Variants of a two-helix minibinder against a DUF177 domain-containing protein

Target, DUF177 domain-containing protein (unclassified Deltaproteobacteria): MKVHLNSIPTGSHLEVDLSLTRDEANMMLEEVGGCELLSDLEARARLEREGTRVTLAGELSAVVAASCRRCLKDLETNLDVDFRTTFLPLPELLPEEDEEELELTSEDVELSHYEGDELDLIPLIRETLLLEIDPSPLCNENCKGLCSKCGDDLNQRECGCDRASYDLRWSALQDLKKKPN
Starting binder, 69 residues: NAMIAYLIEMLRKKARLRRRFARLLERASGSKRERIAEIIEHIDEKMAKFFYMLGFVIEQERRRRARRQ

In silico complex, binder last:
């Protein structure tokens, strides 16, 4: 979805609603892979323009498919995400001389660049989704997972297999997920 | 893998942006310095999430190749 700068006079704002059907949203994500939506993607944003600078504040909602990282049970994750960015034209982000003239506000924590006279919201939405998705959630905190020898769901029964060292590799992936928190 | 390439490119972009703000931080003072520090912290939080996702995707690809052998 592209928003033309002429749609937002300087000193003014524009509110946009974006609704992608499940199929459209999954096509947007298929270019990069990594997740599948189970719902339509709904987003709304307010864009405020001052000169060549456009601040965006928005909300995004979707339902994402996932699998439990221990037992591989199919899960659904509801996403409700607030996001914000400031769009700046390319010269404001690149030349070193222009870095001293960069004016920052309390809202300028996330920055995006644009070229020409259009703002493309799809890359922003894609990035927002991918940053908020937990790619390997748990179905519950106490999930026992699958037996490494026979594949049985250990939450339902004990299979009696000797599994001394299999979980070390899976534990390393879980530790990687925890570090950002 | 298209997801791996995407994540690497996003990390490269964020690292480039972080380097620019690190240079600005060296010359900044007062409230401008505090604002630049917040921006750098936000970039670091996003890079950490991208690194985590990248590690997960690489491990999943390794497991898929091992099963095919």
């Amino acid at each position: 979805m592209k928003v033309h700068l002429n749609s937002i006079p300087t000193g003014s704002h524009l509110e946009v609603d974006l609704s992608l059907t499940r199929d459209e949203a999954n096509m947007m994500l298929e270019e990069v892979g990594g997740c599948e939506l189970l719902s339509d993607l709904e987003a709304r944003a307010r864009l405020e323009r001052e000169g060549t600078r456009v601040t965006l504040a928005g909300e995004l909602s979707a339902v994402v498919a996932a699998s439990c990282r221990r037992c591989l049970k199919d899960l659904e994750t509801n996403l409700d995400v607030d996001f914000r960015t400031t769009f700046l034209p390319l010269p404001e982000l690149l030349p070193e001389e222009d870095e001293e003239e960069l004016e920052l506000t309390s809202e300028d924590v996330e920055l995006s660049h644009y070229e020409g006279d259009e703002l493309d919201l799809i890359p922003l939405i894609r990035e927002t989704l991918l940053l908020e998705i937990d790619p390997s959630p748990l179905c519950n905190e106490n999930c026992k997972g699958l037996c490494s020898k026979c594949g049985d769901d250990l939450n339902q029964r004990e299979c009696g297999c000797d599994r001394a060292s299999y979980d070390l590799r899976w534990s390393a992936l879980q530790d990687l997920k925890k570090k950002p928190n | 893998n298209a997801m791996i390439a995407y994540l690497i490119e996003m990390l490269r972009k964020k690292a480039r942006l972080r380097r620019r703000f690190a240079r600005l931080l060296e010359r900044a003072s007062g409230s401008k310095r505090e604002r630049i520090a917040e921006i750098i912290e936000h970039i670091d939080e996003k890079m950490a999430k991208f690194f985590y996702m990248l590690g997960f995707v690489i491990e999943q690809e390794r497991r898929r190749r091992a099963r095919r052998q």

The target offers a greasy surface with an acidic rim. Val32, Leu94, Leu102, Leu104, Leu111, Leu130, Leu131 and Pro135 supply the greasy part, and Glu96, Glu99, Glu110 and Glu127 supply negative charge. The starting binder lays two helices across it. On helix 1, Met3 and Tyr6 pack near Val32 and Leu130, Phe21 covers Leu102 and Leu111, and Lys14, Arg20 and Arg23 pair with target glutamates. On helix 2, Ile39 meets Leu104, His42 and Lys46 meet Glu110, Phe50 sits on Glu127 and Leu131, and Phe56 rests on Pro135 and Ser136.

All the structures and binding outcomes below are computed predictions, and none has been measured. Each variant is compared with the parent, meaning the best design so far, and a mutation is carried forward only when its variant replaces the parent.

1. H42S and F50Y, both on helix 2, are made together. The H42S, F50Y variant shows essentially unchanged predicted binding to the target, so the parent stays. His42 packs on the target's Val109 and Glu110 and hydrogen-bonds to Glu110; the smaller Ser42 makes only faint contact with either. Tyr50 keeps the packing of Phe50 on Glu127 and Leu131 and adds a hydrogen bond to Glu127. The gain at 50 may offset the loss at 42, but the pair cannot show this.

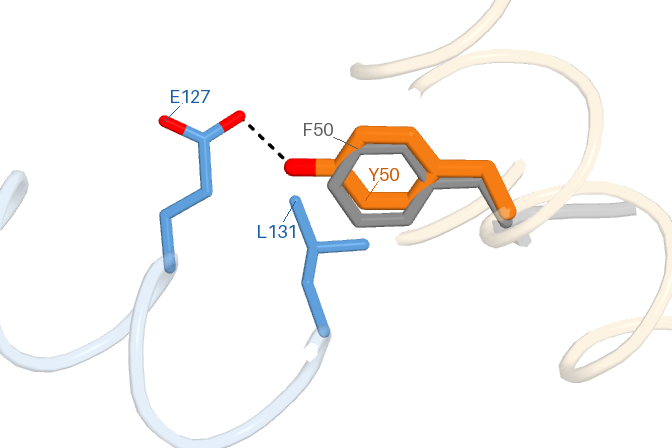
Close-up of F50Y beside target residues Glu127 and Leu131, with the old side chain in gray, the new one in orange and the target's residues in blue. Only one of the repeated predictions is pictured each time, with dashes for its possible hydrogen bonds; the discussion ignores those that don't recur across predictions.

2. R20E reverses a charge on helix 1. The R20E binder is predicted to bind the target more loosely, and the parent is kept. Arg20 forms a salt bridge with the target's Glu99, hydrogen-bonds to the backbone of Leu94 and packs on that leucine. With Glu20 the model gives no reliable placement of the binder, so there are no new contacts to compare. A likely reason is repulsion: this stretch of the target is rich in glutamate, and a negative side chain suits it poorly.

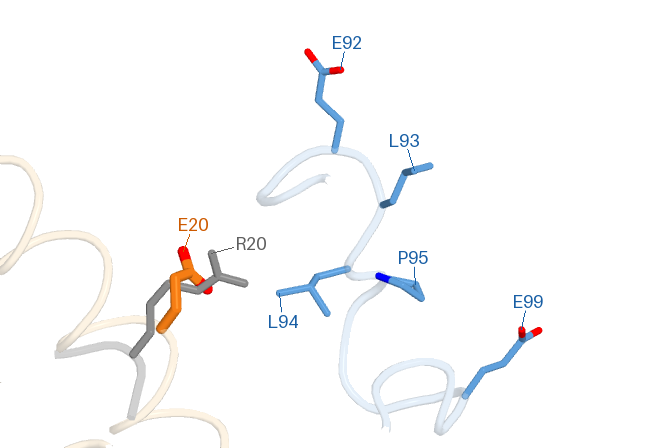
Close-up of R20E near target residues Glu92, Leu93, Leu94, Pro95 and Glu99.

3. F21I on helix 1 is paired with K49R on helix 2. With F21I and K49R, the predicted association of binder and target seems to hold at about the parent's level, and neither mutation is carried forward. Phe21 packs on the target's Leu102 and Leu111, while the smaller Ile21 reaches only Leu111. Lys49 packs on Leu131; Arg49 does too, and adds a hydrogen bond to that residue's backbone and a salt bridge with Glu132. The extra polar contacts may make up for the lost greasy one, though the two effects are not separated.

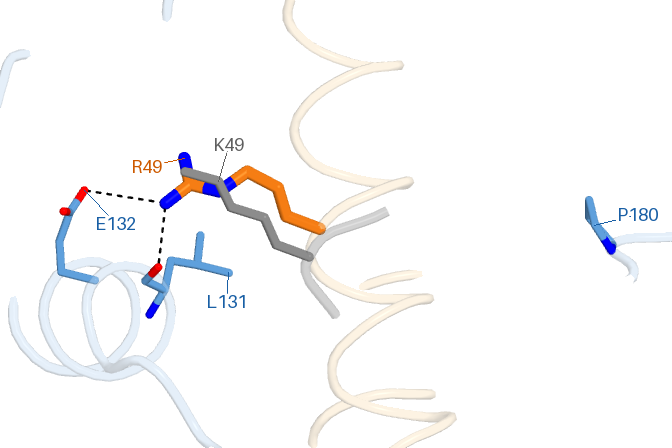
Close-up of K49R near target residues Leu131, Glu132 and Pro180.

4. Y6W and F50H change an aromatic residue on each helix. The Y6W, F50H variant shows reduced predicted binding to the target, and the parent stays. Tyr6 packs on the target's Val32, Arg126 and Leu130, and Phe50 on Glu127 and Leu131. The variant's pose is too uncertain to read replacement contacts. Histidine is more polar than phenylalanine and may suit Leu131 less well, while tryptophan may be too large at 6; the blame cannot be divided.

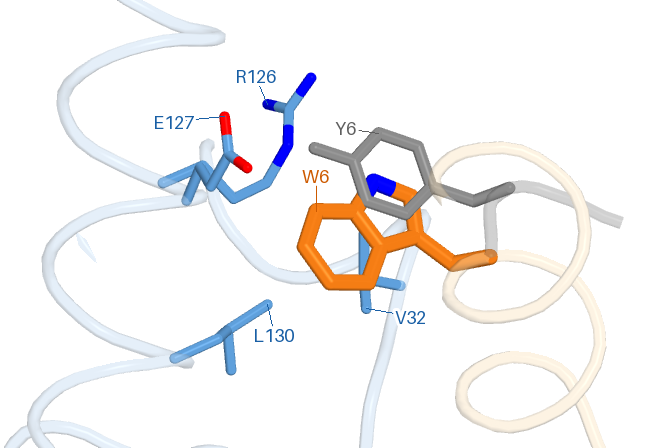
Close-up of Y6W near target residues Val32, Arg126, Glu127 and Leu130.

5. F56Y and E59L fall near the end of helix 2. The F56Y, E59L binder is predicted to bind the target just as the parent does, so the parent remains. Tyr56 packs on the target's Pro135 and Ser136, as Phe56 does. Glu59 packs on Leu173, but Leu59 finds no lasting partner, and Arg35 loses its packing on Leu104. These small losses carry little predicted cost, which suggests that the contact at 59 matters little.

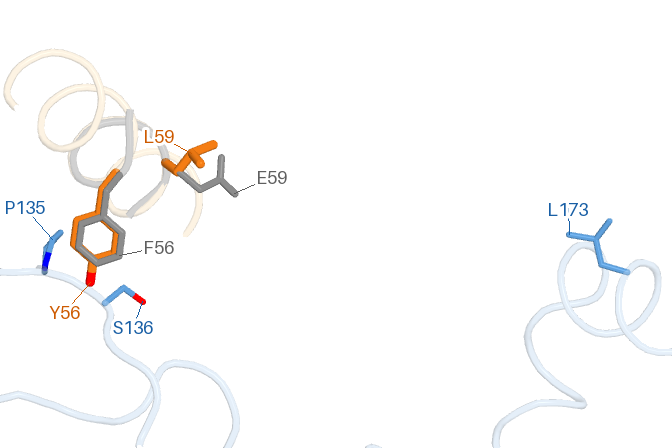
Close-up of F56Y and E59L near target residues Pro135, Ser136 and Leu173.

6. L17V on helix 1 is combined with F50W on helix 2. With L17V and F50W, the association of this binder with the target seems to deteriorate in the model, and the parent is retained. Leu17 only grazes the target's Leu93, and Val17 does not hold even that. Trp50 still packs on Glu127 and Leu131, yet nearby contacts vanish: the Lys14 salt bridge with Glu127, Lys49 on Leu131 and Tyr52 on Pro135. The larger tryptophan may crowd its neighbors, but L17V was changed as well.

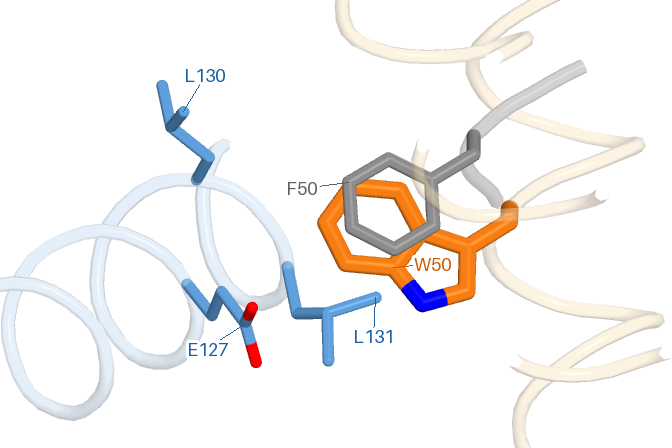
Close-up of F50W near target residues Glu127, Leu130 and Leu131.

7. Y6R and R23D both alter charge on helix 1. The Y6R, R23D variant shows greatly reduced predicted binding to the target, and the parent stays. Tyr6 packs on the target's Val32, Arg126 and Leu130; Arg23 forms a salt bridge with Glu96. No dependable pose emerges for the variant. Both changes plausibly hurt, since Arg6 would put positive charge near Arg126 and Asp23 negative charge near Glu96, but their shares are unknown.

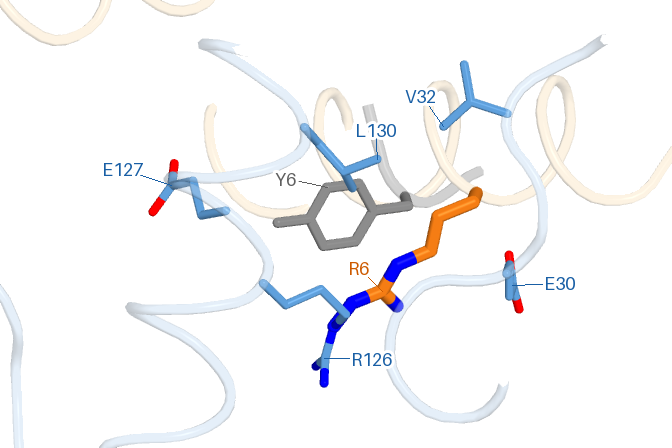
Close-up of Y6R near target residues Glu30, Val32, Arg126, Glu127 and Leu130.

8. F50Y now appears alone. The F50Y binder is predicted to bind the target about as tightly as the parent, which is kept. Tyr50 again packs on the target's Glu127 and Leu131 and hydrogen-bonds to Glu127. Arg20 gains a salt bridge with Glu96, while Arg35 loses its packing on Ser106. The added hydroxyl seems to be tolerated here without bringing a clear benefit. Since the pair with H42S also matched the parent, serine at 42 looks tolerable too.

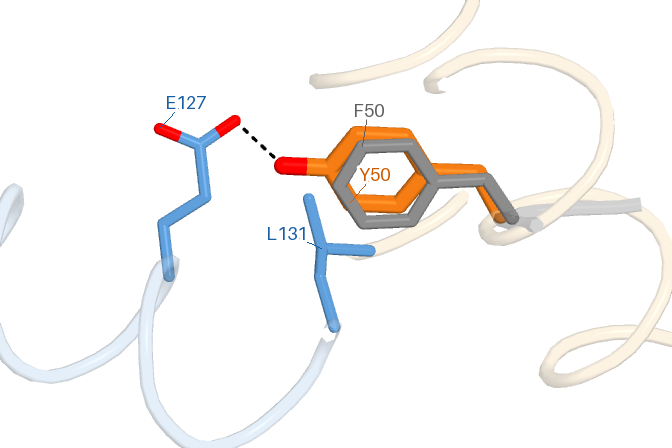
Close-up of F50Y, made alone, near target residues Glu127 and Leu131.

9. L24K replaces a greasy residue on helix 1 with a positive one. With L24K, the association of this binder with the target seems to improve greatly in the prediction, and the variant becomes the new parent, carrying L24K forward. Leu24 packs on the target's Glu99, whereas Lys24 only brushes Leu102. The larger change is elsewhere: the binder shifts, and the backbones of Ala2 and Met3 now hydrogen-bond to Glu31. Positive charge suits this acidic edge in general, but the contacts of Lys24 itself do not explain so large a gain.

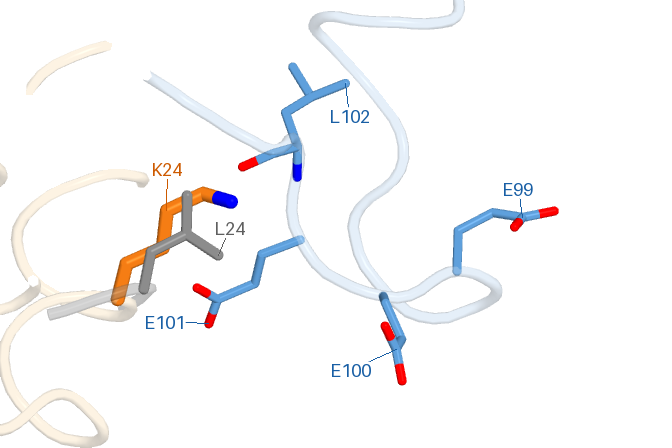
Close-up of L24K near target residues Glu99, Glu100, Glu101 and Leu102.

10. M3S and Y6D replace two neighboring helix 1 residues. The M3S, Y6D variant shows far weaker predicted binding to the target, and the parent stays. In the parent, Met3 packs on the target's Glu31, Val32 and Leu130, and Tyr6 on Arg126 and Leu130. Ser3 keeps packing on Val32 and hydrogen-bonds to the backbone of Glu31, while Asp6 forms a salt bridge with Arg126. The binder shifts again. The new polar contacts apparently do not repay the lost greasy surface, though the two mutations are not separated.

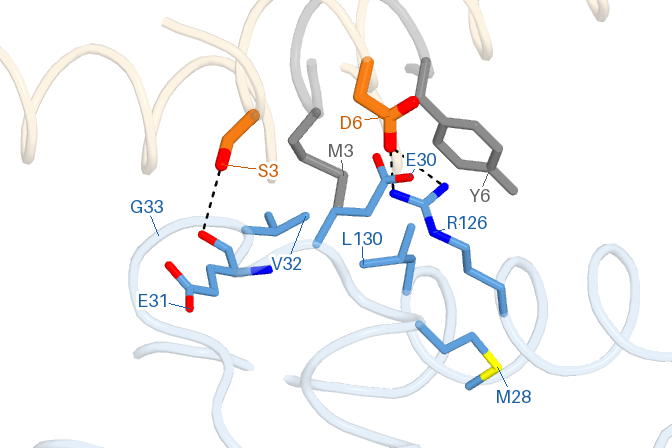
Close-up of M3S and Y6D near target residues Met28, Glu30, Glu31, Val32, Gly33, Arg126 and Leu130.

11. Y52K and F56Y are made together on helix 2. The Y52K, F56Y binder is predicted to bind the target much more loosely, so the parent is kept. Tyr52 packs on the target's Pro135, and Lys52 has no lasting contact. In this parent Phe56 covers Val32, Gly33, Pro135 and Ser136; Tyr56 keeps only the last two. The pose moves, and the backbone hydrogen bonds from Ala2 and Met3 to Glu31 are gone. Lysine is a poor substitute for an aromatic ring on proline, but the pair leaves its share of the loss open.

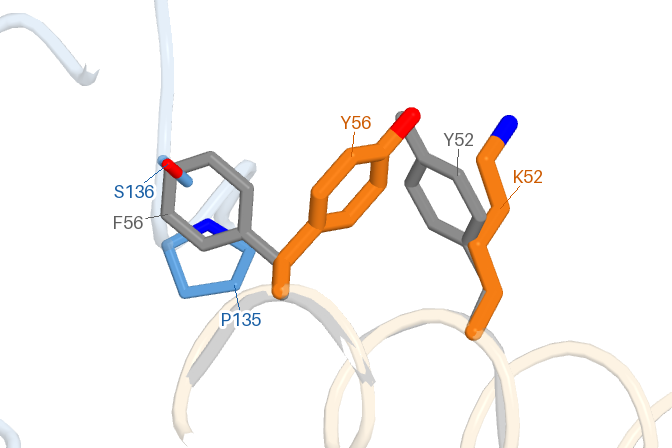
Close-up of Y52K and F56Y near target residues Pro135 and Ser136, with the old binder laid onto the new pose.

12. R16A removes a long, charged side chain from helix 1. With R16A, the association of this binder with the target seems to hold in the model, and the parent stays. Neither Arg16 nor Ala16 has a steady target contact, which fits the lack of effect.

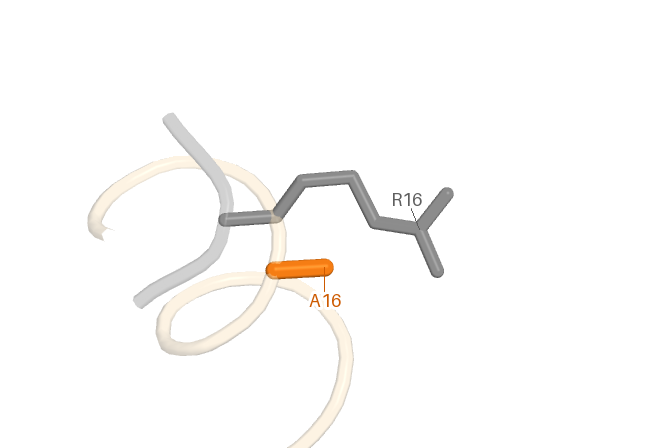
Close-up of R16A, with no target residue close enough to be drawn.

13. F56Y is now tried alone. The F56Y variant shows much reduced predicted binding to the target, and the parent remains. Tyr56 still packs on the target's Pro135 and Ser136 and gains a hydrogen bond to the backbone of Pro135, but it loses Val32 and Gly33. The Ala2 and Met3 backbone hydrogen bonds to Glu31 disappear as well. The more polar tyrosine may fit less well beside Val32. In the original pose, where Phe56 did not touch Val32, the same mutation was tolerated alongside E59L.

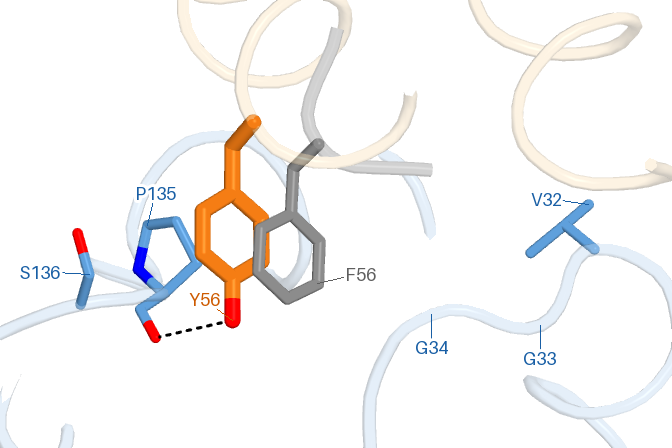
Close-up of F56Y, made alone, near target residues Val32, Gly33, Gly34, Pro135 and Ser136.

14. K32R and H42N are made together on helix 2. The K32R, H42N binder is predicted to bind the target more tightly and becomes the new parent, so both mutations join L24K. Lys32 has no steady target contact, and Arg32 comes just within reach of Glu100. Asn42 keeps the packing of His42 on Val109 but, in this model, not its hydrogen bond to Glu110. These contacts do not clearly account for the gain, and neither mutation can claim it.

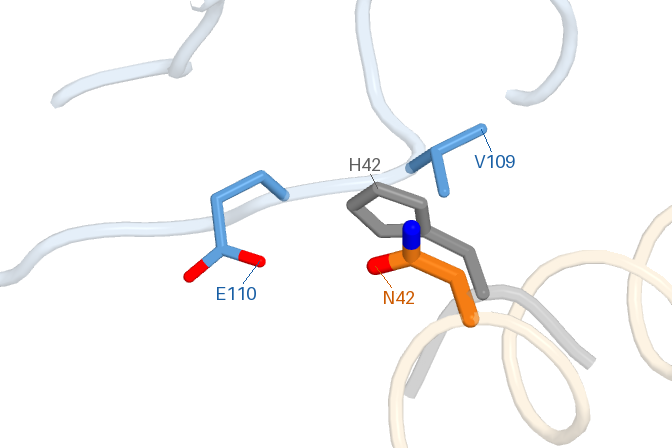
Close-up of H42N near target residues Val109 and Glu110.

15. A2P on helix 1 is combined with F56Y on helix 2. With A2P and F56Y, the association of this binder with the target seems to deteriorate in the prediction, and the parent stays. The backbone of Ala2 hydrogen-bonds to the target's Glu31; Pro2 packs on Val32 instead. Tyr56 again keeps Pro135 and Ser136 but loses Val32 and Gly33, and Lys49 loses its salt bridge with Glu132. Proline lacks the backbone hydrogen that such bonds often use, yet F56Y alone also cost the Ala2 bond, so proline's own effect is unclear.

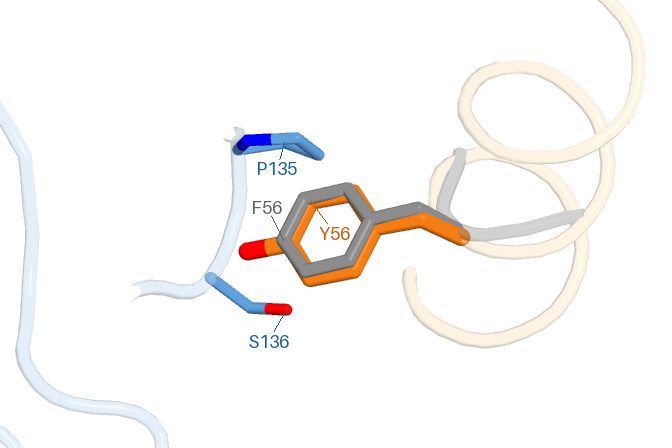
Close-up of F56Y near target residues Pro135 and Ser136, with the old binder laid onto the new pose.

16. F56Y is tested alone on the current parent. The F56Y variant shows reduced predicted binding to the target, and the parent is kept. Tyr56 packs on the target's Pro135 and Ser136 without Val32 or Gly33, and the Ala2 backbone hydrogen bond to Glu31 is lost. Arg32 gains a hydrogen bond to the backbone of Leu102, which does not make up the difference. As before, the added polarity of tyrosine may be what suits this greasy contact poorly.

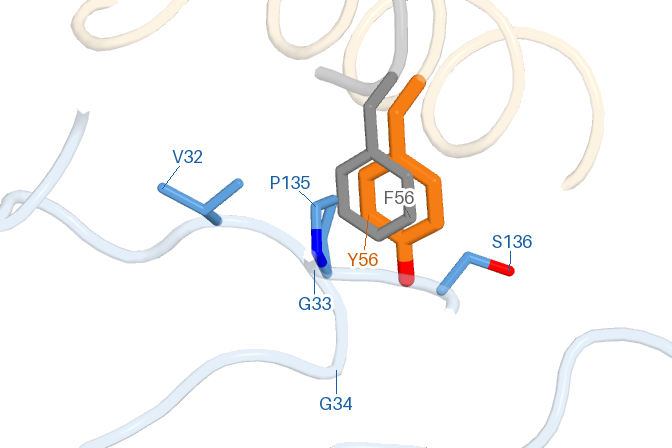
Close-up of F56Y on the later parent, near target residues Val32, Gly33, Gly34, Pro135 and Ser136.

17. R16A and K24L are made together on helix 1, the second restoring the original leucine. The R16A, K24L binder is predicted to bind the target more tightly and becomes the new parent, with Ala16 and Leu24 joining Arg32 and Asn42. Lys24 barely meets the target's Glu96, while Leu24 packs on Leu102. Leu17 and Phe21 now pack on Leu93, and Arg20 hydrogen-bonds to the backbone of Glu100. Leucine's greasy match with Leu102 may help, but R16A was made at the same time.

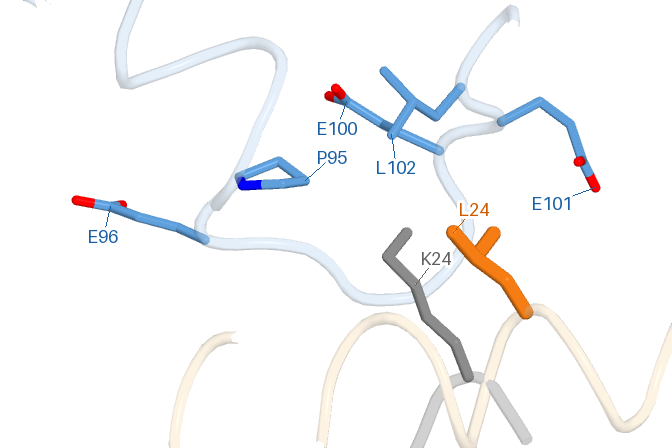
Close-up of K24L near target residues Pro95, Glu96, Glu100, Glu101 and Leu102.

18. I39V trims one carbon from a greasy helix 2 side chain. With I39V, the association of this binder with the target seems to hold in the model, and the parent stays. Ile39 packs on the target's Leu104, Asp108, Val109 and Leu111; Val39 keeps only Leu111, and Ile36 loses Leu104. Arg20 gains packing on Leu93. The smaller side chain stays greasy, which may be why the change is tolerated.

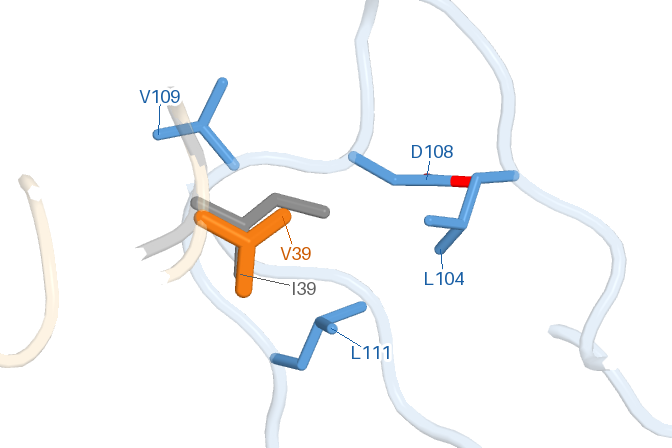
Close-up of I39V near target residues Leu104, Asp108, Val109 and Leu111.

The best design is therefore the variant from paragraph 17. It differs from the starting binder by R16A, K32R and H42N, and is predicted to bind far better.

Final binder: NAMIAYLIEMLRKKAALRRRFARLLERASGSRRERIAEIIENIDEKMAKFFYMLGFVIEQERRRRARRQ

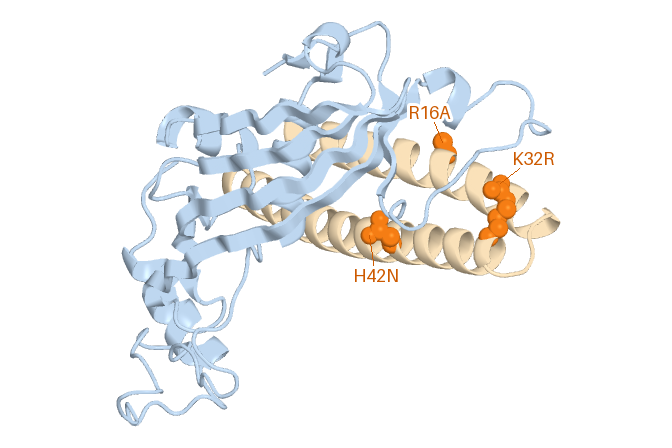
The whole final complex, with the target in pale blue, the binder in pale orange and the side chains that differ from the starting binder as orange spheres.

What this target wants from a binder is, first, greasy contact at both ends of the site. The predictions favor Met3 and Tyr6 against Val32, Arg126 and Leu130; every replacement tried there did worse, though always in pairs. They favor Phe at 56 most clearly: once it reaches Val32, tyrosine alone costs binding. At 50, Phe and Tyr serve equally, while His and Trp appeared only in losing pairs. Position 39 accepts Ile or Val, and Phe21 covers a broad leucine patch.

Second, the acidic rim favors positive side chains. Arg20 is the best supported, since glutamate there weakens the prediction by itself. Lys14, Arg23, Arg27, Arg32, Lys46 and Lys49 also pair with acidic target residues in the final model, although their separate worth is mostly untested. At 42, a small polar residue is acceptable, and Asn belongs to an improving pair.

Position 24 remains unsettled: lysine helped in the first setting, and leucine came back in a later improving pair. The predictions advise against negative charge facing the glutamates, polar or charged replacements at 3 and 6, and tyrosine at 56. They also suggest judging a mutation again when the pose changes, because the same one can be harmless in one setting and costly in another.